# Nanobody design against a DPANN class IV adenylate cyclase

Target, a class IV adenylate cyclase from the DPANN group: MAIETEAKIKINEKEFKNLIKILGKPVFFFQENIIYRLNNGMVRVREENGERIITFKGKRRKSKFKSRSEIEFKTDSGADTLRCFFESFGLSKPFIYSKRRANFNFGKCVVSLDILKGKDYFIEVEGKKENIEKCLKMLGLEKNKIEKRSYPEILQNINS

Starting nanobody (numbered sequentially, not by an antibody scheme): EVQLVESGGGLVQPGGSLRLSCAASGFTISDYDMAWFRQAPGKEREFVAESLSEDFGIYGASVVGRFTMSRDDSKNTVYLQMNSLRAEDTAVYYCAAFISYGWTPYKKYWGQGTLVTVSS

Structure prediction before any mutation:
């Protein structure tokens, strides 16, 4: 079980275009995400690039950046099989969303440019805390507000 | 009834160009996310393009710089301009319409596809 630490920031279109100048030409891929909530975390079924990935994330730790334990593996099992599997545990009524992601290696971090519905742009910077801070400064985002909500939480509260 | 009808596929030589169209009926394309996907024989379906605004689109790795997606809201139609075509672009191209999130399985509508063959 590994610890994932990341900074998520909502950005506007101007910031998004400027970040592309810094990071280079993005190569976007499409992700489909199915989220089952647990008392102590969440389970995600993600489809991207022809692969299906199961992820467990534990409870959030209170910190400047989003940090939580994570278990992840790929599966060849079909979507209906996985749905039935989780329903057998009493996990039903998942939240489903899609996003478009482009990944970059930047400094000692993995940087992701994410696009949710319409023009909802986000950047995620993942790495060790001190490296995240350096990367945010280099990207001109050190003063931007850190978004602590997950994408499902954001999407359920977005009006417009 | 929701329908997506792709057209414009065909046989083209490497280096050539082709323009695909996807006419939508039963819904307004401005209410949905509109995208192109493709599937070559024996391969998984691959994201090709999505138009996010009049002047901004996103593209998959294999087509970026060569393909351009556009839309005409008055004709309820999206297009895919494919330039500098290569043999590896041979695939059935699908137009898709979907809503990006929800609590029930969100609806995705697919066209029947149009075959593009790039061959000498």
């Amino acid at each position: 079980m590994a610890i994932e630490t990341e900074a998520k920031i909502k950005i506007n279109e101007k910031e998004f275009k400027n970040l592309i100048k810094i990071l280079g030409k993005p190569v976007f891929f499409f992700q489909e995400n199915i989220i089952y909530r647990l008392n102590n975390g969440m389970v995600r079924v993600r489809e991207e690039n022809g692969e299906r990935i199961i992820t467990f994330k534990g409870k959030r730790r209170k910190s400047k950046f989003k940090s939580r334990s994570e278990i992840e593996f790929k599966t060849d099992s079909g979507a209906d099989t996985l749905r039935c599997f989780f329903e057998s545990f009493g996990l039903s009524k998942p939240f489903i969303y899609s996003k478009r992601r482009a990944n970059f290696n930047f400094g000692k971090c993995v940087v992701s440019l994410d696009i949710l519905k319409g023009k909802d742009y986000f950047i995620e910077v993942e790495g060790k805390k001190e490296n995240i801070e350096k990367c945010l400064k280099m990207l001109g985002l050190e003063k931007n507000k850190i978004e602590k909500r997950s994408y499902p939480e954001i999407l359920q509260n977005i009006n417009s | 009834e929701v329908q997506l009808v792709e057209s414009g596929g065909g046989l083209v030589q490497p280096g050539g160009s082709l323009r695909l169209s996807c006419a939508a009926s039963g819904f307004t394309i401005s209410d949905y996310d509109m995208a192109w996907f493709r599937q070559a024989p024996g391969k998984e379906r691959e994201f090709v393009a999505e138009s996010l605004s009049e002047d901004f689109g996103i593209y998959g790795a294999s087509v970026v710089g060569r393909f351009t997606m556009s839309r005409d809201d008055s004709k309820n139609t999206v297009y895919l301009q494919m330039n500098s075509l290569r043999a590896e672009d041979t695939a059935v191209y699908y137009c898709a319409a979907f809503i990006s999130y929800g609590w029930t399985p969100y609806k995705k509508y697919w066209g029947q596809g149009t075959l593009v063959t790039v061959s000498s």

All structures and binding changes here were predicted by computation, not measured.

Step 1. With Y106P, the binder's predicted hold on the target loosened. Y106, in CDR3, had hydrogen-bonded to target E32 and rested against target I96. The proline variant could not be placed with confidence, so its contacts were unknown, though proline's rigid backbone may have suited the loop poorly. The starting design remained the incumbent.

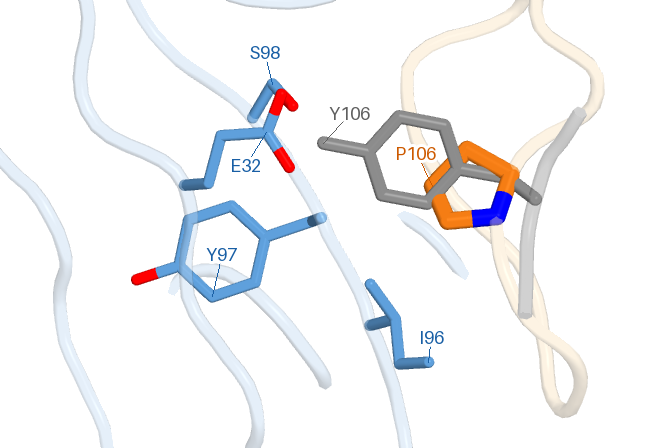
Y106P near target E32 and I96, with the old side chain in gray, the new one in orange and target residues in blue. Here and below, any dashes link polar atoms that lie close in one sampled model; only those that persist from model to model count as bonds in the text.

Step 2. Introduced into the incumbent, T104F produced a gain in predicted binding. The CDR3 threonine had only grazed target I96. Phenylalanine lay against target R83, P94 and I96, and its backbone hydrogen-bonded to that of P94. The ring probably covered a surface that threonine was too small to fill, outweighing a lost contact between binder S100 and target K117. T104F was carried forward.

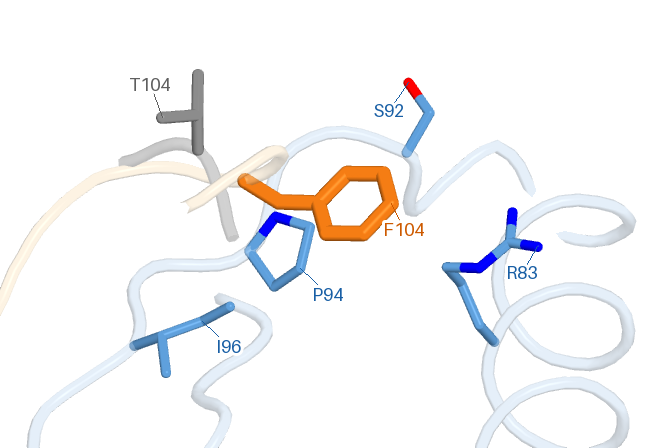
T104F beside target R83, P94 and I96.

Step 3. The short version for S100D: likely no change in binding. In CDR3, aspartate kept serine's backbone pairing with target S98 but lost a further hydrogen bond to it. It gained a salt bridge to target R100 and hydrogen bonds to the backbone of target K117 and G118. Binder D33 lost its own bridge to R100, however, so the new charge may simply have displaced an existing one. Serine stayed.

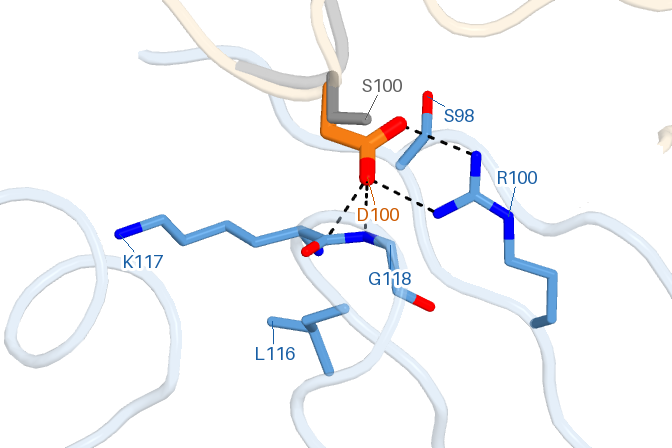
S100D with target S98, R100, K117 and G118.

Step 4. With F104G, the modelled grip on the target weakened. Glycine preserved the backbone hydrogen bond to target P94 but had no side chain to lay against target R83, P94 and I96. This suggested that the ring contributed beyond the backbone bond, and F104 was retained.

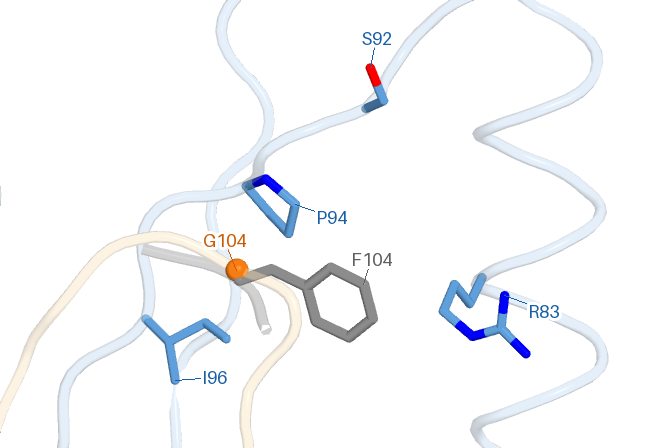
F104G near target R83, P94 and I96.

Step 5. Placed in the incumbent, F104M produced a loss in predicted binding. Methionine also kept the backbone bond to target P94 without reproducing the ring's packing. Binder Y101 gained a hydrogen bond to target K117, while binder F56 left target I115. A flexible hydrophobic chain seemed a poor substitute for a flat ring, and the mutation was dropped.

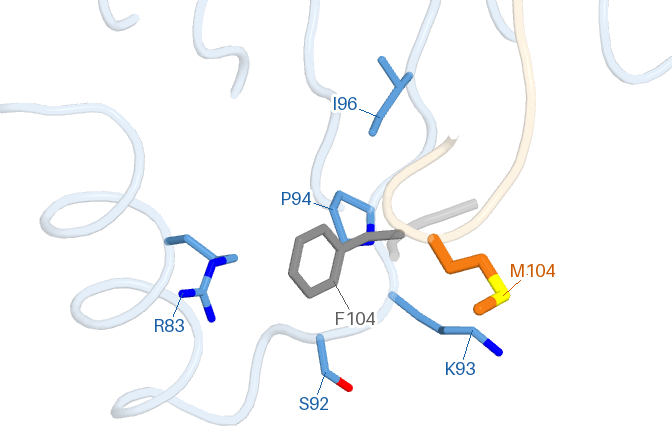
F104M alongside target R83, P94 and I96.

Step 6. The short version for F104P: likely much worse binding. Proline touched only target I96 and, having no amide hydrogen, lost the backbone bond to target P94. Other contacts rearranged, and binder S100 lost a hydrogen bond to target S98. Giving up both the ring and the backbone bond may explain why proline fared worse than glycine or methionine. It was rejected.

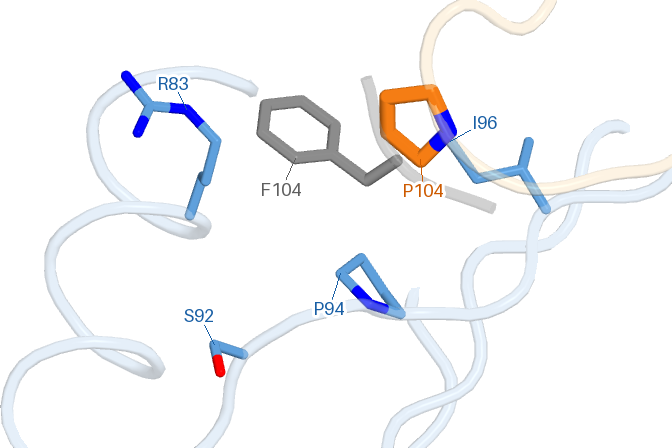
F104P with target R83, P94 and I96.

Step 7. With W103E, the binder's computed hold loosened sharply. The CDR3 tryptophan had spread across target K93, P94, F95 and Q156, whereas glutamate merely brushed target P94, F95 and I96. A small, charged side chain was probably ill suited to this broad, partly hydrophobic surface. Tryptophan stayed.

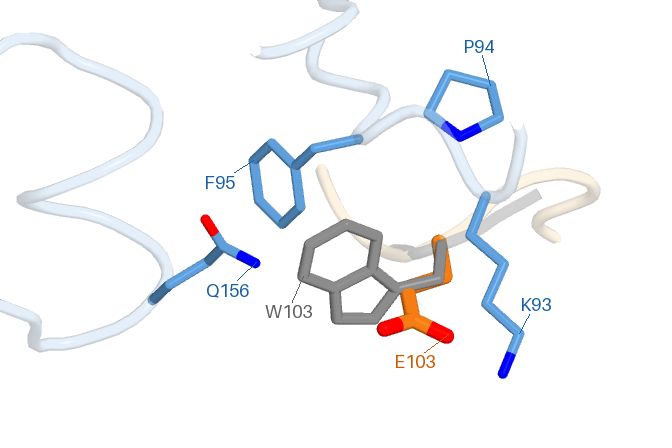
W103E beside target K93, P94, F95 and Q156.

Step 8. Introduced into the incumbent, F56I+F98T produced a large loss in predicted binding. F56 in CDR2 had leaned on target I115, and F98 in CDR3 on target F30. Neither smaller, beta-branched replacement kept a stable contact, probably for lack of reach. The blame could not be divided between them, and both were discarded.

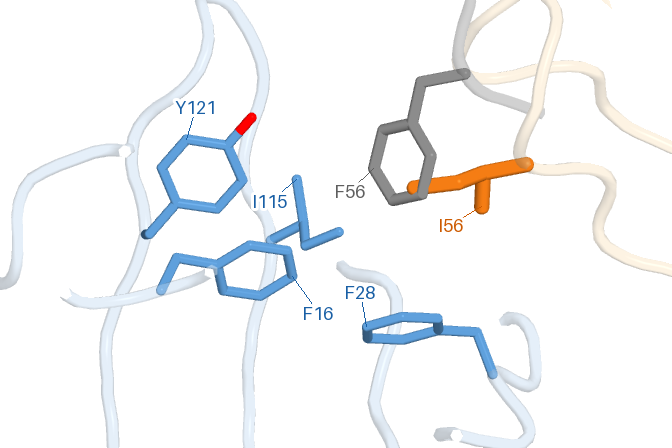
F56I near target F16, F28 and I115.

Step 9. The short version for G102W+F104I: likely worse binding. The binder shifted on the target. G102 in CDR3 had paired with the backbone of target I96, but tryptophan instead lay against target Q156 and N157. Isoleucine held none of F104's contacts, and binder S100 lost its backbone pairing with target S98. The pair seemed to pull CDR3 off the target strand and was not kept.

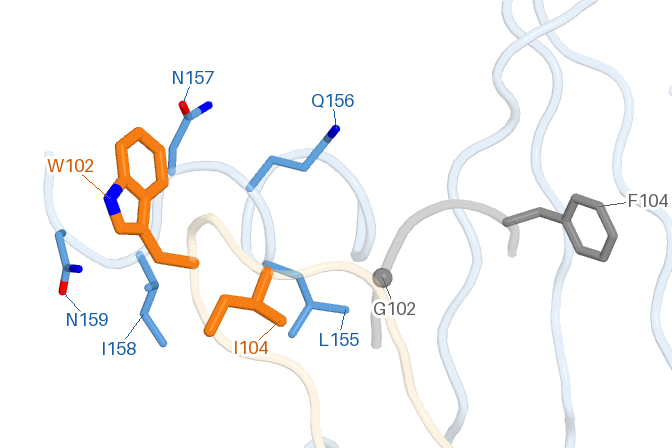
G102W+F104I near target L155, Q156 and N157, with the old binder laid onto the new pose.

Step 10. With D33E+Y106L, the predicted hold on the target tightened. Glutamate in CDR1 kept aspartate's salt bridge to target R100. Leucine kept tyrosine's packing on target I96, which by then was that position's only contact. Binder E44 lost a bridge to target R52. The contacts did not explain the gain, and neither mutation could be credited alone. Both were carried forward.

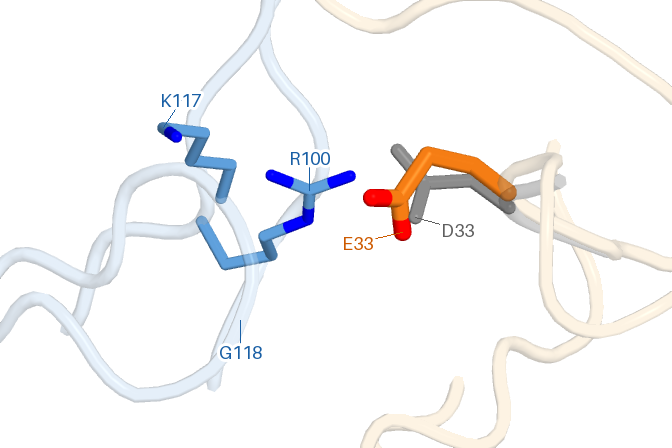
D33E with target R100, K117 and G118.

Step 11. Added to the incumbent, G102S+W103F produced a large loss in modelled binding. Serine maintained the backbone bond to target I96. Phenylalanine still met target F95 and Q156 but, unlike tryptophan, missed K93 and P94. The smaller ring was a plausible cause, although serine may also have strained a backbone suited to glycine. Neither was adopted.

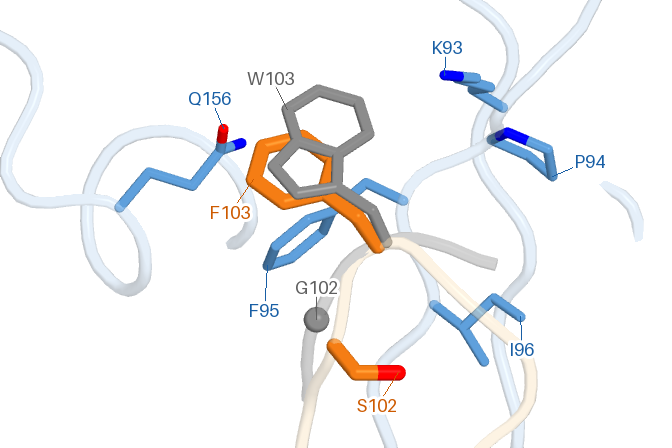
G102S+W103F beside target K93, P94, F95, I96 and Q156.

Step 12. The short version for Y59V+G102M: likely much worse binding. Position 59 in CDR2 only skimmed target F28 before and after, and methionine kept glycine's backbone bond to target I96. The contacts left the loss unexplained. Position 102 may have needed glycine's flexibility, or the tyrosine may have supported the nanobody's own structure. The incumbent stood.

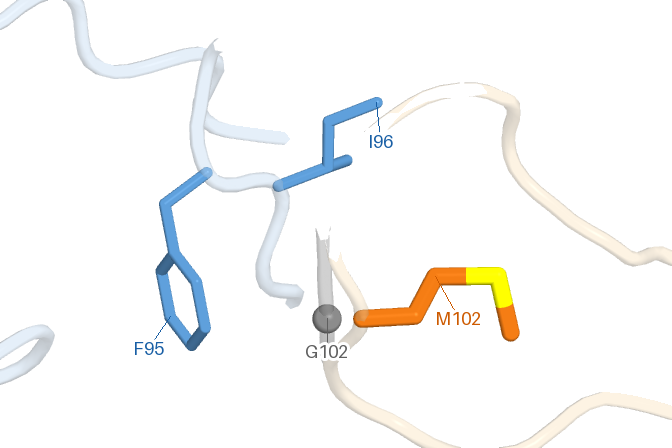
G102M next to target F95 and I96.

Step 13. With I58A, the binder's expected hold tightened. Alanine in CDR2 touched target F28 and R100, as isoleucine had. Around it, binder L52 and F56 left target I115, L52 settled against target F28 and R100, and binder E44 regained its bridge to target R52. Removing bulk probably let CDR2 seat better on this face. I58A joined the incumbent.

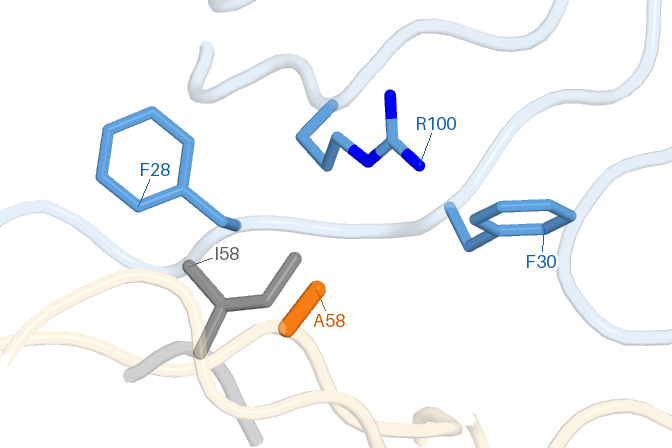
I58A with target F28, F30 and R100.

Step 14. Introduced into the incumbent, Y59R produced a loss in predicted binding. Y59 now paired with the backbone of target F28, and arginine did the same. However, binder L52 moved from F28 toward target I115 and G118, and binder A61 lost a hydrogen bond to target N49. The effect appeared indirect, perhaps because tyrosine helped position its neighbours. Y59 was retained.

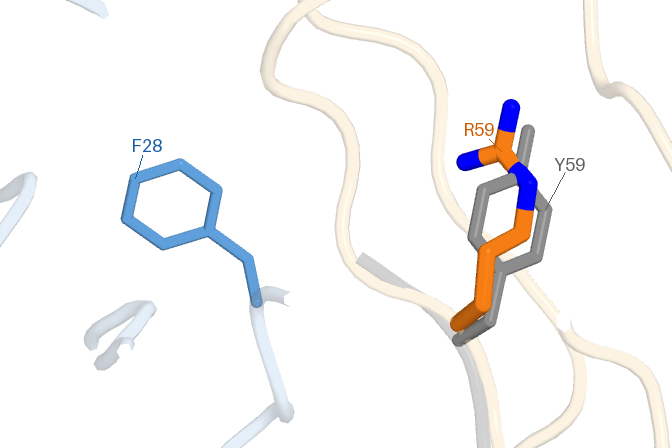
Y59R beside target F28.

Step 15. The short version for F56L: likely little change in binding. F56 now sat against target F16, I20, P26 and F28. Leucine reached only F16 and F28, which was apparently enough, suggesting that this hydrophobic patch did not require a ring. With no clear gain, phenylalanine stayed.

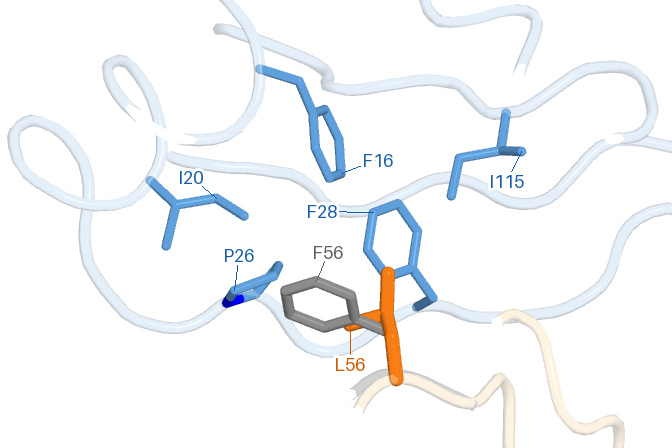
F56L among target F16, I20, P26 and F28.

Step 16. With Y59V+Y101L, the predicted hold weakened greatly. Valine kept the backbone bond to target F28. In CDR3, leucine retained tyrosine's contacts with target F95 and L155 but lost Y97 and K117. Hydrogen bonds from binder A61 to target N49 and binder S100 to target S98 also disappeared. Losing the ring at 101 plausibly hurt, but Y59V was never tried alone and could have contributed. Both were dropped.

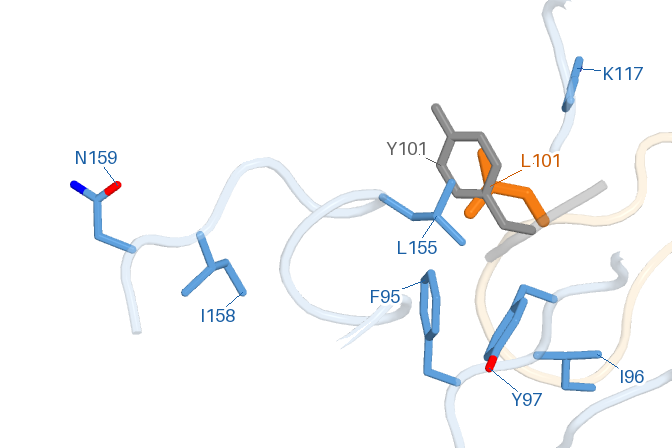
Y101L with target F95, Y97, K117 and L155.

The best design was the incumbent from step 13, carrying D33E+I58A+T104F+Y106L. It was predicted to bind far better than the start, with a confidently modelled interface.

Final nanobody: EVQLVESGGGLVQPGGSLRLSCAASGFTISDYEMAWFRQAPGKEREFVAESLSEDFGAYGASVVGRFTMSRDDSKNTVYLQMNSLRAEDTAVYYCAAFISYGWFPLKKYWGQGTLVTVSS

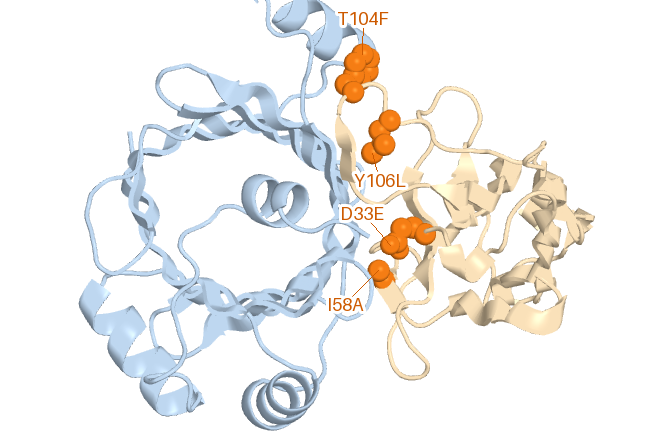
The final complex, with the target in pale blue, the binder in pale orange and side chains that differ from the start as orange spheres.

Against this target, the predictions favored a CDR3 whose backbone at 100, 102 and 104 paired with target S98, I96 and P94. Aromatic side chains flanked that pairing: binder Y101 on target F95, Y97, K117 and L155, W103 on target K93, P94, F95 and Q156, and F104 on target R83, P94 and I96. The case for a ring was clearest at 104, where every substitute lost ground. Glycine was the safest choice at 102, although its replacements always came with another mutation.

Elsewhere, the predictions favored a small residue at binder 58, tyrosine at 59, and phenylalanine or leucine at 56 against target F16 and F28. The best design also kept binder F47 and F98 on target F30, and L106 on target I96. Its salt bridges joined binder E33 and E50 to target R100, binder E44 to target R52, and binder K108 to target E32. A further acid near R100 brought no predicted benefit. The changes to avoid were proline at 104 or 106, glutamate at 103, and trimming the CDR3 rings at 101, 103 and 104.